Client: The target is a Schlafen AlbA-2 domain-containing protein from Nostocales, possibly one domain of a longer chain. Target sequence: MASLSILDIEELAEGCDIEAKQASGRDGQGELPKSFFESYSAMANTYGGVIFLGIEEKPKGKFSTTGIAVPDRVLKTLWDGLNNHQRISINLLTNKMVEVIEVQSKQIIRVEVPRARRSQRPVYVGHYTRRNF
The binder is an antibody Fv, numbered sequentially along each chain. Starting design: VH: EVQLVESGGGLVQPGGSLRLSCAASGFTISSYDMHWVRQAPGKGLEWVAYIRRSGKSTYYADSVKGRFTISADTSKNTAYLQMNSLRAEDTAVYYCARASSGLFWGWGDPAYWGQGTLVTVSS VL: DIQMTQSPSSLSASVGDRVTITCRASQSIYNNLAWYQQKPGKAPKLLIYSANTLQSGVPSRFSGSRSGTDFTLTISSLQPEDFATYYCQQRFSNPRTFGQGTKVEIK

Folding the sequences together gives this model.
């Protein structure tokens, strides 16, 4: 239950806006949280940002590393979802924007979400073009 | 233009000390992770140390831990490698390098390299 | 520590040949791998990072790929200036470790 300081998180985010999400799943092995794609689209449509998978923010401003035992399970769901045009209008992420890193002896995923270009907006989730803008 | 110039290498006896300097220009040293990488004559590359851009964290190869100290001086825009208790196996060309910018947090790859400075540890 | 094993240790090839160099990690490092080129008497030069991303200014004949813990650097059409030693480096965990190098000689 080691806590991360806000400065540590800001360094991990390299000055970007931050969202932290647990990704342990029910079996502890790794599960992409359902809210990930909502956060992705919101960041892409506004200022960009960084999503941390395997970090809990509780209470606000206090972070702890919860970790992901099998990051590849989360990564598979992440890429399958982002590349599914019936679920996500456009995948803005390249390989280098998704990194598995070790923090406090646990594995987490850092996802850098760029701000979408105007020609790419709105980035949306699901079949409706205006649902998430 | 990004430039890195190492200095301070030379001949030293075993057990001696040297301080290497890496003068940076074209960027602010405190904004990037800085690395030292060495190469023994005729051998491959060996990572030695890096310092995080915040200055809060330093990391060392096991072979130098406890003997070498990486540091940075923002006012001089210079990184340093203090090398103590030198051994013959520390003989190498020492390169400093700046991590690539942008998409990586703290773990960036050494992307911009100096010319290297030779350290020879011999009786 | 993570061991990075390169193969081959050296090779000879002709200008225009397709050249492939491999690097195997002793454990999963995900995409945390870089490729470097070093010419005699010079500092290393970053070619590829994050396994398959080309560094700015690097010719498109260089490419990288990953299959599990196996990483490949490919030069699609060898040029005279590609005569060098190539190193992989992992950045998943400290200590950062390099492969032993692959020397590419022109036949």
């Amino acid at each position: 239950m080691a806590s991360l300081s806000i400065l540590d998180i800001e360094e991990l985010a390299e000055g970007c806006d931050i969202e932290a999400k647990q990704a342990s799943g029910r079996d502890g092995q790794g599960e992409l949280p359902k809210s990930f794609f909502e956060s992705y689209s919101a960041m892409a449509n506004t200022y960009g940002g960084v999503i941390f998978l395997g970090i809990e923010e509780k209470p606000k401003g206090k972070f702890s590393t919860t970790g992901i035992a099998v990051p590849d399970r989360v990564l598979k769901t992440l890429w399958d979802g982002l590349n599914n045009h019936q679920r996500i209008s456009i995948n803005l992420l390249t390989n280098k924007m998704v990194e598995v890193i070790e923090v406090q002896s646990k594995q987490i995923i850092r996802v850098e979400v760029p701000r979408a270009r105007r020609s790419q907006r709105p980035v949306y989730v699901g079949h409706y073009t205006r649902r998430n803008f | 233009e990004v430039q890195l110039v190492e200095s301070g290498g030379g001949l030293v006896q075993p057990g001696g000390s040297l301080r290497l300097s890496c003068a940076a220009s074209g960027f602010t040293i405190s904004s990037y992770d800085m690395h030292w990488v060495r190469q023994a004559p005729g051998k491959g590359l060996e990572w030695v140390a890096y310092i995080r851009r915040s200055g809060k964290s330093t990391y060392y190869a096991d072979s130098v831990k406890g003997r070498f100290t990486i540091s940075a001086d923002t006012s001089k825009n210079t990184a340093y490698l203090q090398m103590n208790s030198l051994r013959a196996e520390d003989t190498a060309v020492y390169y400093c390098a700046r991590a690539s910018s942008g998409l990586f947090w703290g773990w960036g790859d050494p992307a911009y390299w100096g010319q290297g400075t030779l350290v020879t540890v011999s009786s | 520590d993570i061991q990075m094993t390169q193969s081959p240790s050296s090779l000879s090839a002709s200008v225009g040949d397709r050249v492939t160099i491999t690097c195997r990690a002793s454990q999963s490092i995900y995409n945390n791998l870089a490729w470097y080129q070093q010419k005699p008497g010079k500092a290393p030069k970053l070619l590829i990072y994050s396994a398959n991303t080309l560094q700015s200014g690097v010719p498109s004949r260089f490419s990288g790929s990953r299959s599990g813990t196996d990483f490949t650097l490919t030069i699609s059409s060898l040029q005279p200036e590609d005569f060098a030693t190539y190193y992989c480096q992992q950045r998943f965990s400290n200590p950062r470790t390099f492969g032993q190098g692959t020397k590419v000689e022109i036949k």
Where does this design sit, and how far can we trust the picture?

Consultant: The structures and the outcomes alike are computed, not measured, so real binding remains unknown. In the starting model, VH faces target helix residues Leu7, Glu11 and Leu12, along with strand residues Glu99, Ile101, Arg110 and Glu112. VL covers Pro71, Asn95 and Lys96, plus the strand residues Val98, Glu99, Val100 and Gln107. The site therefore mixes acidic, polar and greasy surface. Each mutant is compared with the running best, which at first is the starting design.

Client: Begin with CDR-H2 of VH. What does R53L do?

Consultant: It is predicted to impair binding, so Arg53 stays. Arg53 forms a salt bridge with target Glu14 in the starting model. Leu53 has no charge to offer that acid, which plausibly contributes, but the mutant's interface is not modelled reliably enough to show new contacts.

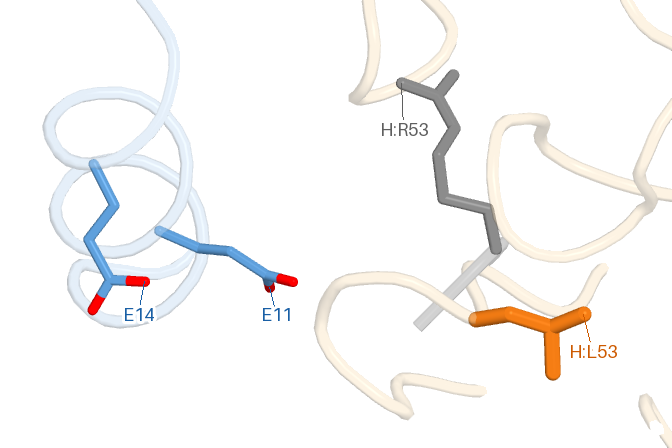
VH R53L near target Glu11 and Glu14, with the old side chain in gray, the new one in orange and the target in blue. Throughout, dashed lines are the polar contacts of just the one model drawn; the text follows the consensus of the predictions, so the two can differ.

Client: In CDR-L2 of VL, how does S50R fare?

Consultant: This edit is computed to be strongly unfavorable and is dropped. The backbone of Ser50 hydrogen-bonds to target Asn95, and the residue also touches Lys96. Arg50 is far larger and brings a positive charge close to that lysine, so crowding and repulsion are both likely. The model finds no dependable pose for it.

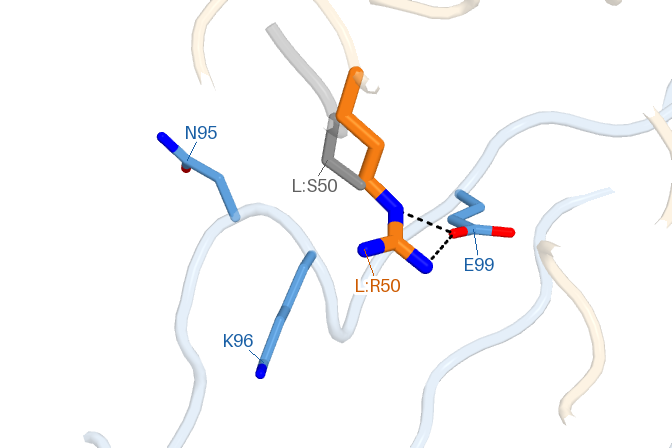
VL S50R, with target Asn95, Lys96 and Glu99 drawn.

Client: Now CDR-H3 of VH. What happens with W105Q?

Consultant: The mutant outperforms the running best in silico and replaces it, so Gln105 is carried forward. Trp105 lies against target Leu12, Ile101 and Arg110, whereas Gln105 makes no lasting contact. Elsewhere in VH, the backbones of Ser54 and Phe104 gain hydrogen bonds to Glu11 and Lys96, and Leu103 now rests on Cys16 but loses its backbone hydrogen bond to Arg110. Those gains may offset the lost tryptophan contacts, though they don't prove why the prediction improves.

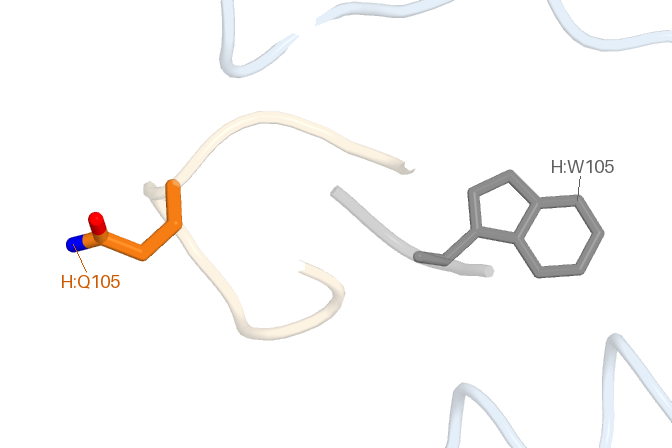
VH W105Q, with the old binder laid onto the new pose and no target residue close enough to be drawn.

Client: With Gln105 in place, what about R53K in VH?

Consultant: It is predicted to be highly deleterious, and Arg53 stays again. In this running best, Arg53 makes only slight contact with target Glu11. Lys53 keeps the positive charge, yet the model loses its confidence in the interface. Charge alone therefore cannot account for the preference for arginine here, and the contacts don't supply another reason.

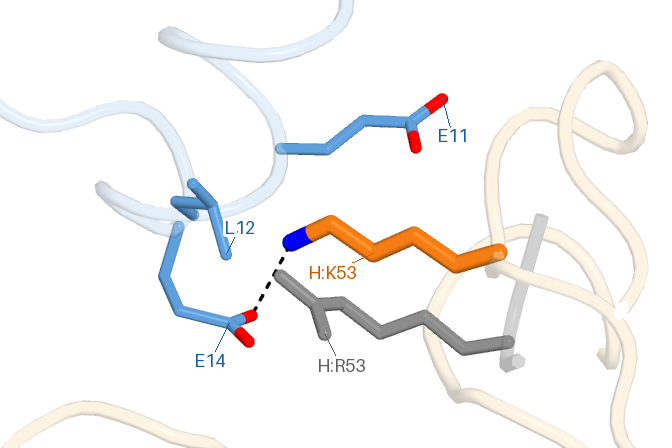
VH R53K, with target Glu11, Leu12 and Glu14 drawn.

Client: VL Tyr49 is a framework residue. What does Y49W do?

Consultant: The modelled interaction gets much weaker, so the edit is not kept. Tyr49 lies against target Lys96. Trp49 is also aromatic but bulkier, and it lacks tyrosine's hydroxyl; either difference could matter. No reliable pose emerges to tell them apart.

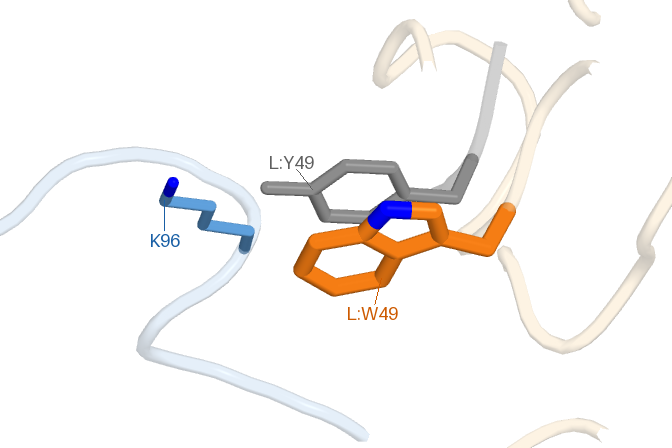
VL Y49W, with target Lys96 drawn.

Client: In CDR-L1 of VL, how does Y30A perform?

Consultant: It underperforms by a wide margin in silico, and Tyr30 remains. Tyr30 covers target Pro71, Asp72 and Val100 and hydrogen-bonds to Gln107. Alanine has neither the ring nor the hydroxyl, so it probably gives up most of that surface as well as the hydrogen bond. The mutant's placement is not trustworthy.

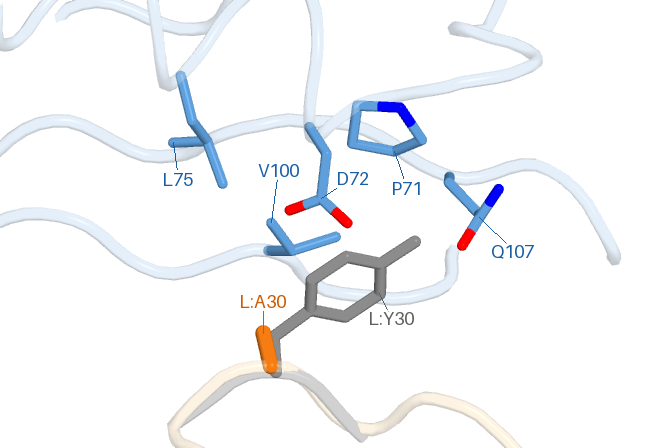
VL Y30A laid onto the earlier design's pose, with target Pro71, Asp72, Leu75, Val100 and Gln107 drawn.

Client: Back in CDR-H3 of VH, what is the result for W107I?

Consultant: The edit is computed to be very unfavorable, so Trp107 stays. In the running best, Trp107 rests on target Leu12, Ile101 and Arg110, the same three residues Trp105 touches in the starting design. Isoleucine is greasy too, but smaller and not aromatic, so it likely covers less of this surface. The model gives no secure pose for it.

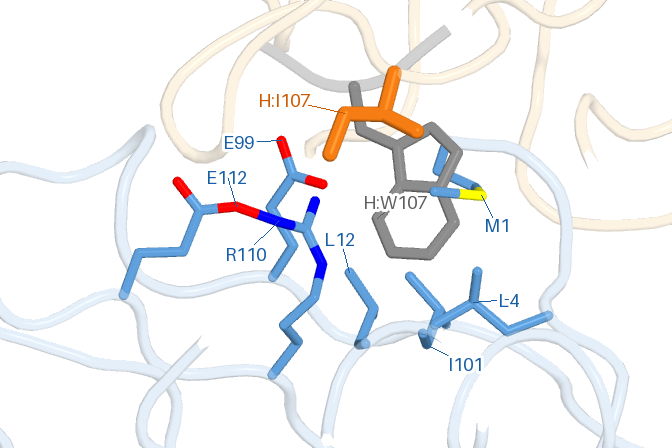
VH W107I, with target Met1, Leu4, Leu12, Glu99, Ile101, Arg110 and Glu112 drawn.

Client: And S50Y, at the CDR-L2 position in VL already tried with arginine?

Consultant: A large predicted loss, so Ser50 is retained. It still offers its backbone hydrogen bond to target Asn95 and its contact with Lys96. Tyr50 carries no positive charge, yet it fares badly as Arg50 does. Bulk is the feature they share, which suggests that there is little room here. Once more, the interface cannot be modelled with confidence.

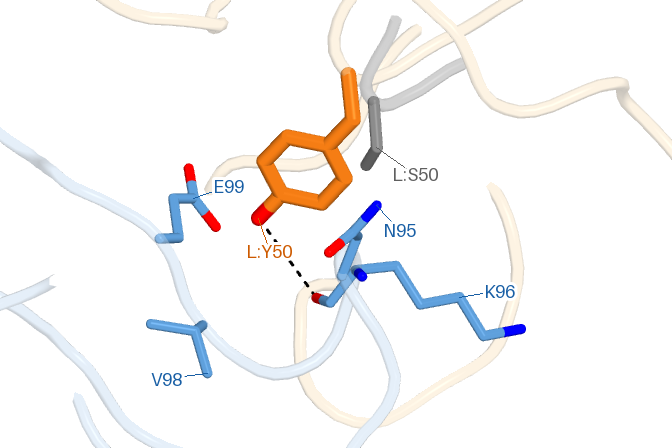
VL S50Y, with target Asn95, Lys96, Val98 and Glu99 drawn.

Client: What does N31S do in CDR-L1 of VL?

Consultant: It is predicted to impair binding severely, and the running best keeps Asn31. That side chain hydrogen-bonds to the target backbone at Asn95 and Val98 and to the side chain of Asn95, which it also touches. Serine is polar but shorter and has no amide, so it probably can't maintain the whole network. Its own pose is too uncertain to read.

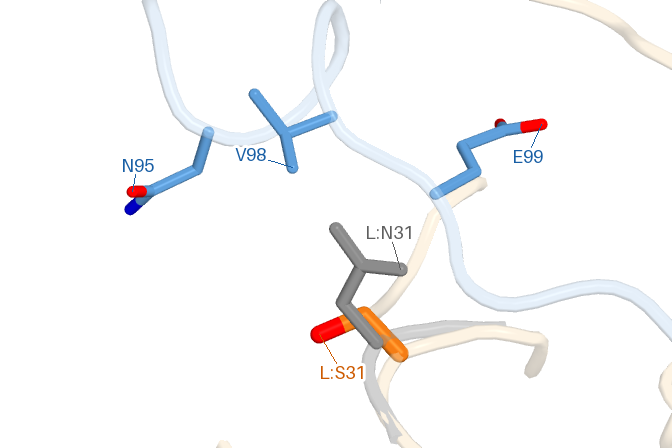
VL N31S, with target Asn95, Val98 and Glu99 drawn.

Client: In CDR-L3 of VL, how does F92L compare?

Consultant: It is predicted to be strongly beneficial and becomes the running best, so Leu92 joins Gln105. Phe92 touches target Val100, Ile101 and Gln107; Leu92 keeps the first two and gives up the glutamine. A compact greasy side chain plausibly suits that aliphatic pair. VH Arg53 also gains contact with Glu14. Even so, these modest changes don't fully explain so large a gain.

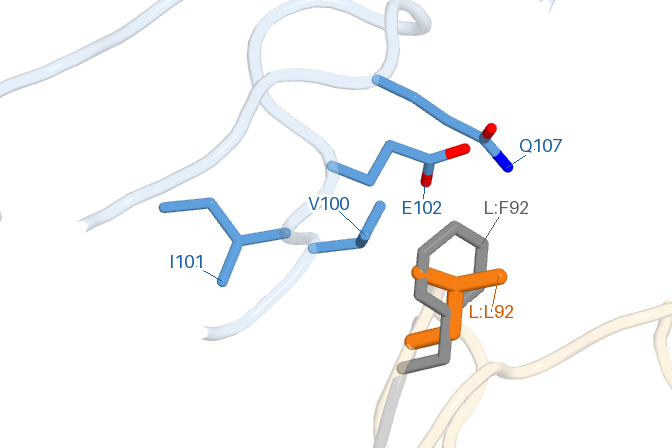
VL F92L, with target Val100, Ile101, Glu102 and Gln107 drawn.

Client: Now that leucine is in place, what about L92R at the same position?

Consultant: This mutant is computed to be far worse, so Leu92 stays. Leu92 rests on target Val100 and Ile101. Arg92 would put a long, charged side chain against that greasy pair, a likely mismatch. The model no longer settles on a convincing interface.

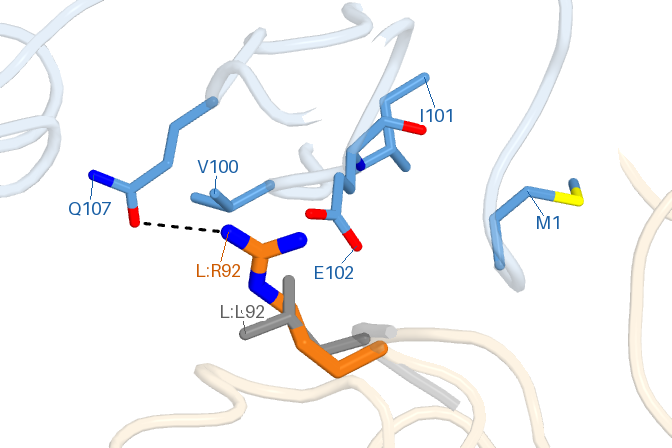
VL L92R, with target Met1, Val100, Ile101, Glu102 and Gln107 drawn.

Client: Next, a double mutant: S101K in CDR-H3 of VH together with T53S in CDR-L2 of VL.

Consultant: The pair is predicted to be highly deleterious, and neither edit is carried forward. VH Ser101 only grazes target Glu14, and VL Thr53 only grazes Asn95 and Lys96. Lys101 could in principle suit the nearby acid, while T53S is a small change, so the contacts don't explain the drop. With no reliable pose and both edits made at once, the blame can't be assigned.

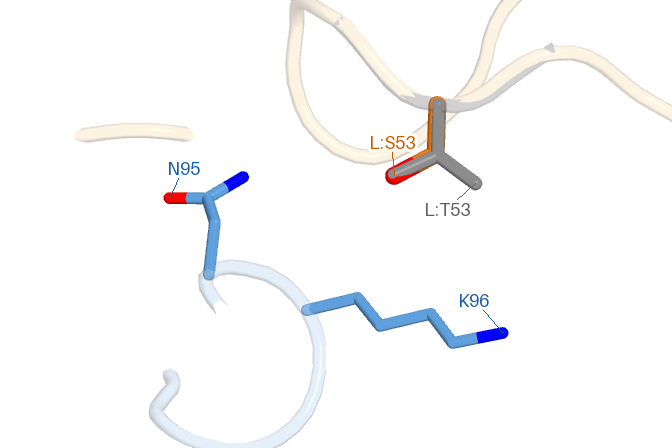
VL T53S laid onto the earlier design's pose, with target Asn95 and Lys96 drawn.

Client: What happens with R91Y in CDR-L3 of VL?

Consultant: The modelled interaction gets far weaker, and Arg91 is kept. Arg91 forms a salt bridge with target Glu99. Tyrosine is neutral and cannot replace it, which is a plausible reason for the loss. No firm pose is available for the mutant.

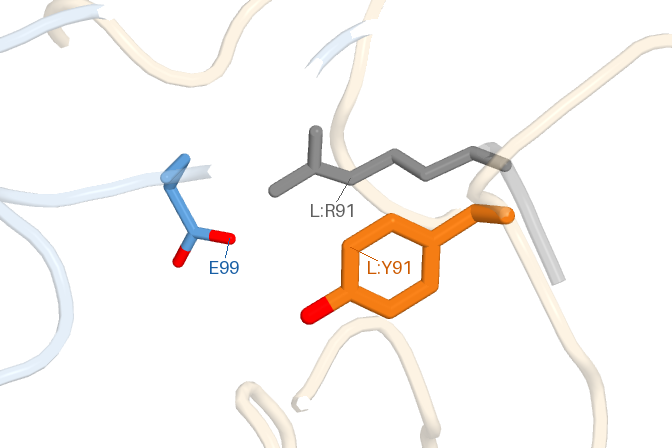
VL R91Y, with target Glu99 drawn.

Client: Returning to CDR-L1 of VL, how does Y30W do?

Consultant: It underperforms heavily in silico, so Tyr30 stays, although this time the contacts can be read. Trp30 still covers target Pro71 and Val100, touches Gln107 and hydrogen-bonds to Asp72, but the hydrogen bond to Gln107 is gone. The pose also shifts: VH Arg52 leaves Glu11 for a salt bridge with Asp8, VH Trp107 reaches Leu4, and VH Arg53 loses Glu14. Losing the Gln107 bond may hurt, but the contacts alone don't explain the size of the drop.

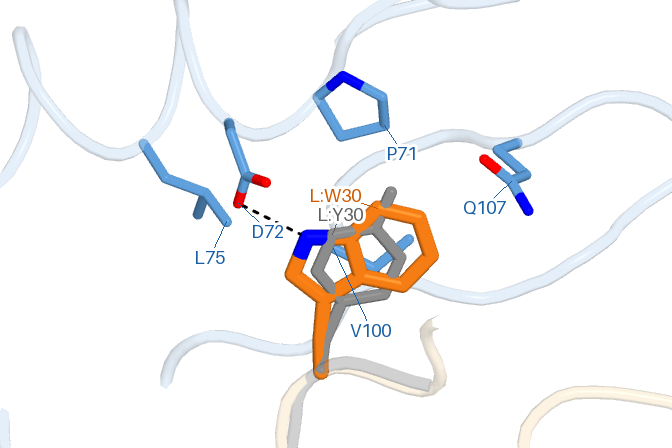
VL Y30W, with target Pro71, Asp72, Leu75, Val100 and Gln107 drawn.

Client: Another double mutant, both edits in CDR-H3 of VH: L103P with G106L.

Consultant: Together they are predicted to improve binding, and both enter the running best. Leu103 touches target Glu112, while Pro103 only brushes Leu12. Gly106 barely meets Glu99, whereas Leu106 reaches Leu4, Asp8, Leu12, Phe52 and Ile101. The pose shifts, with VH Arg52 trading Glu11 for a salt bridge with Asp8, VH Ser57 gaining a hydrogen bond to Asp8, and VH Arg53 losing Glu14. Leu106 meeting a mostly greasy pocket is a plausible source of the gain, but the two edits are never separated.

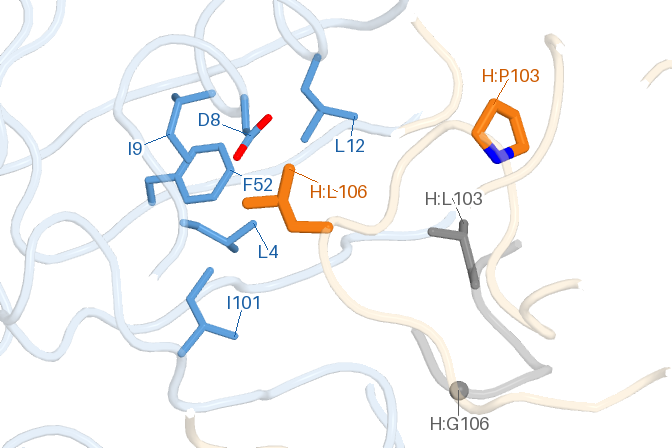
VH G106L and L103P, with the old binder laid onto the new pose and target Leu4, Asp8, Ile9, Leu12, Phe52 and Ile101 drawn.

Client: On this new background, what does Y30L do in VL?

Consultant: It is computed to be strongly unfavorable, leaving Tyr30 in place. Tyr30 now touches target Pro71, Asp72, Val100 and Gln107, and still hydrogen-bonds to Gln107. Leucine is greasy but has no ring or hydroxyl, so it cannot make that bond. Alanine shares this limit, and the modelled tryptophan loses the same bond. Leu30 yields no dependable pose.

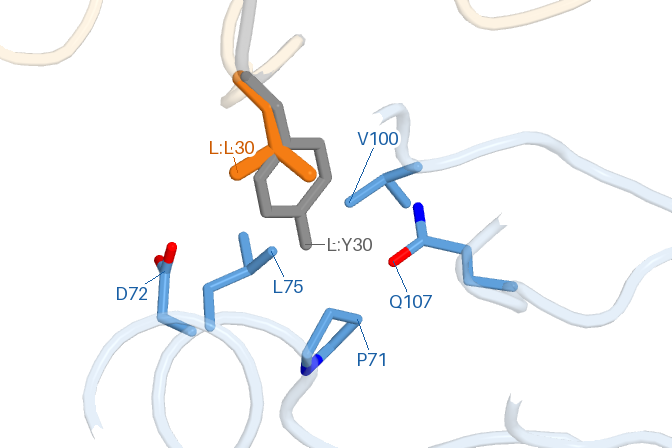
VL Y30L laid onto the earlier design's pose, with target Pro71, Asp72, Leu75, Val100 and Gln107 drawn.

Client: And F104P in CDR-H3 of VH?

Consultant: It is predicted to be severely deleterious, so Phe104 is retained. Phe104 rests against target Cys16. Proline is smaller and not aromatic, and it also restricts the backbone, so lost contact or a disturbed loop could be responsible. The model offers no solid interface from which to choose.

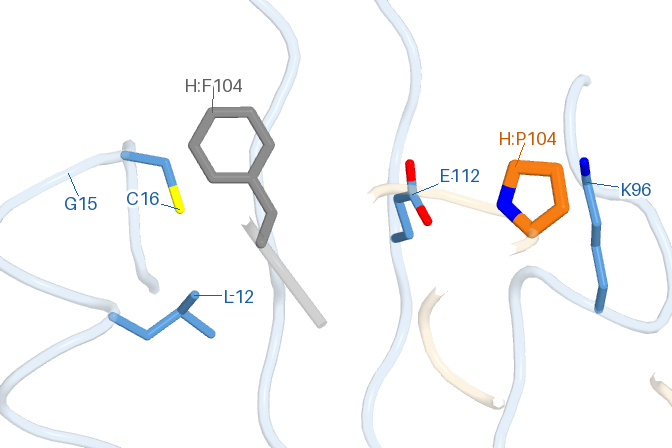
VH F104P laid onto the earlier design's pose, with target Leu12, Gly15, Cys16, Lys96 and Glu112 drawn.

Client: Which design is the overall best?

Consultant: It is the running best carrying W105Q, L103P and G106L in VH and F92L in VL, and it is predicted to be far better than the start. Final design: VH: EVQLVESGGGLVQPGGSLRLSCAASGFTISSYDMHWVRQAPGKGLEWVAYIRRSGKSTYYADSVKGRFTISADTSKNTAYLQMNSLRAEDTAVYYCARASSGPFQLWGDPAYWGQGTLVTVSS VL: DIQMTQSPSSLSASVGDRVTITCRASQSIYNNLAWYQQKPGKAPKLLIYSANTLQSGVPSRFSGSRSGTDFTLTISSLQPEDFATYYCQQRLSNPRTFGQGTKVEIK

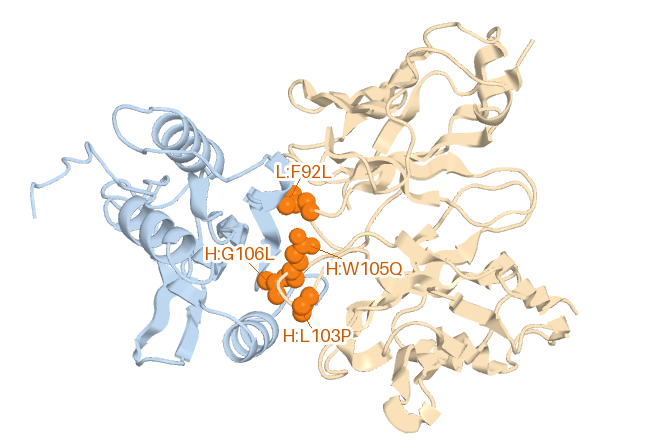
The whole final complex, with the target in pale blue, the binder in pale orange and the side chains that differ from the start as orange spheres.

Client: So what does this target want from a binder?

Consultant: The predictions favor a polar, closely fitted VL. Keep Asn31 for its hydrogen bonds around target Asn95 and Val98, and Tyr30 for its ring and its bond to Gln107; alanine, tryptophan and leucine all fall short there. Ser50 should stay small, since arginine and tyrosine both fail in the model. Tyr49 is preferred to tryptophan beside Lys96, and Arg91 supplies the charge that pairs with Glu99. At position 92, use a compact greasy residue against Val100 and Ile101: leucine outperforms phenylalanine, and arginine is strongly disfavored.

In VH, the predictions favor the large aromatics Trp107 and Phe104 over isoleucine and proline respectively. Position 105 needs no direct contact, as glutamine does better than tryptophan. Leu106 seems to fill a greasy pocket, though its benefit is tied to Pro103. Arg53 is preferred to leucine and lysine for reasons that remain unclear. Arg52 and Ser57 meet Asp8 in the final model, but neither is tested by an edit.

Above all, avoid bulk at VL 50, charge at VL 92 and the loss of the salt bridge at VL 91.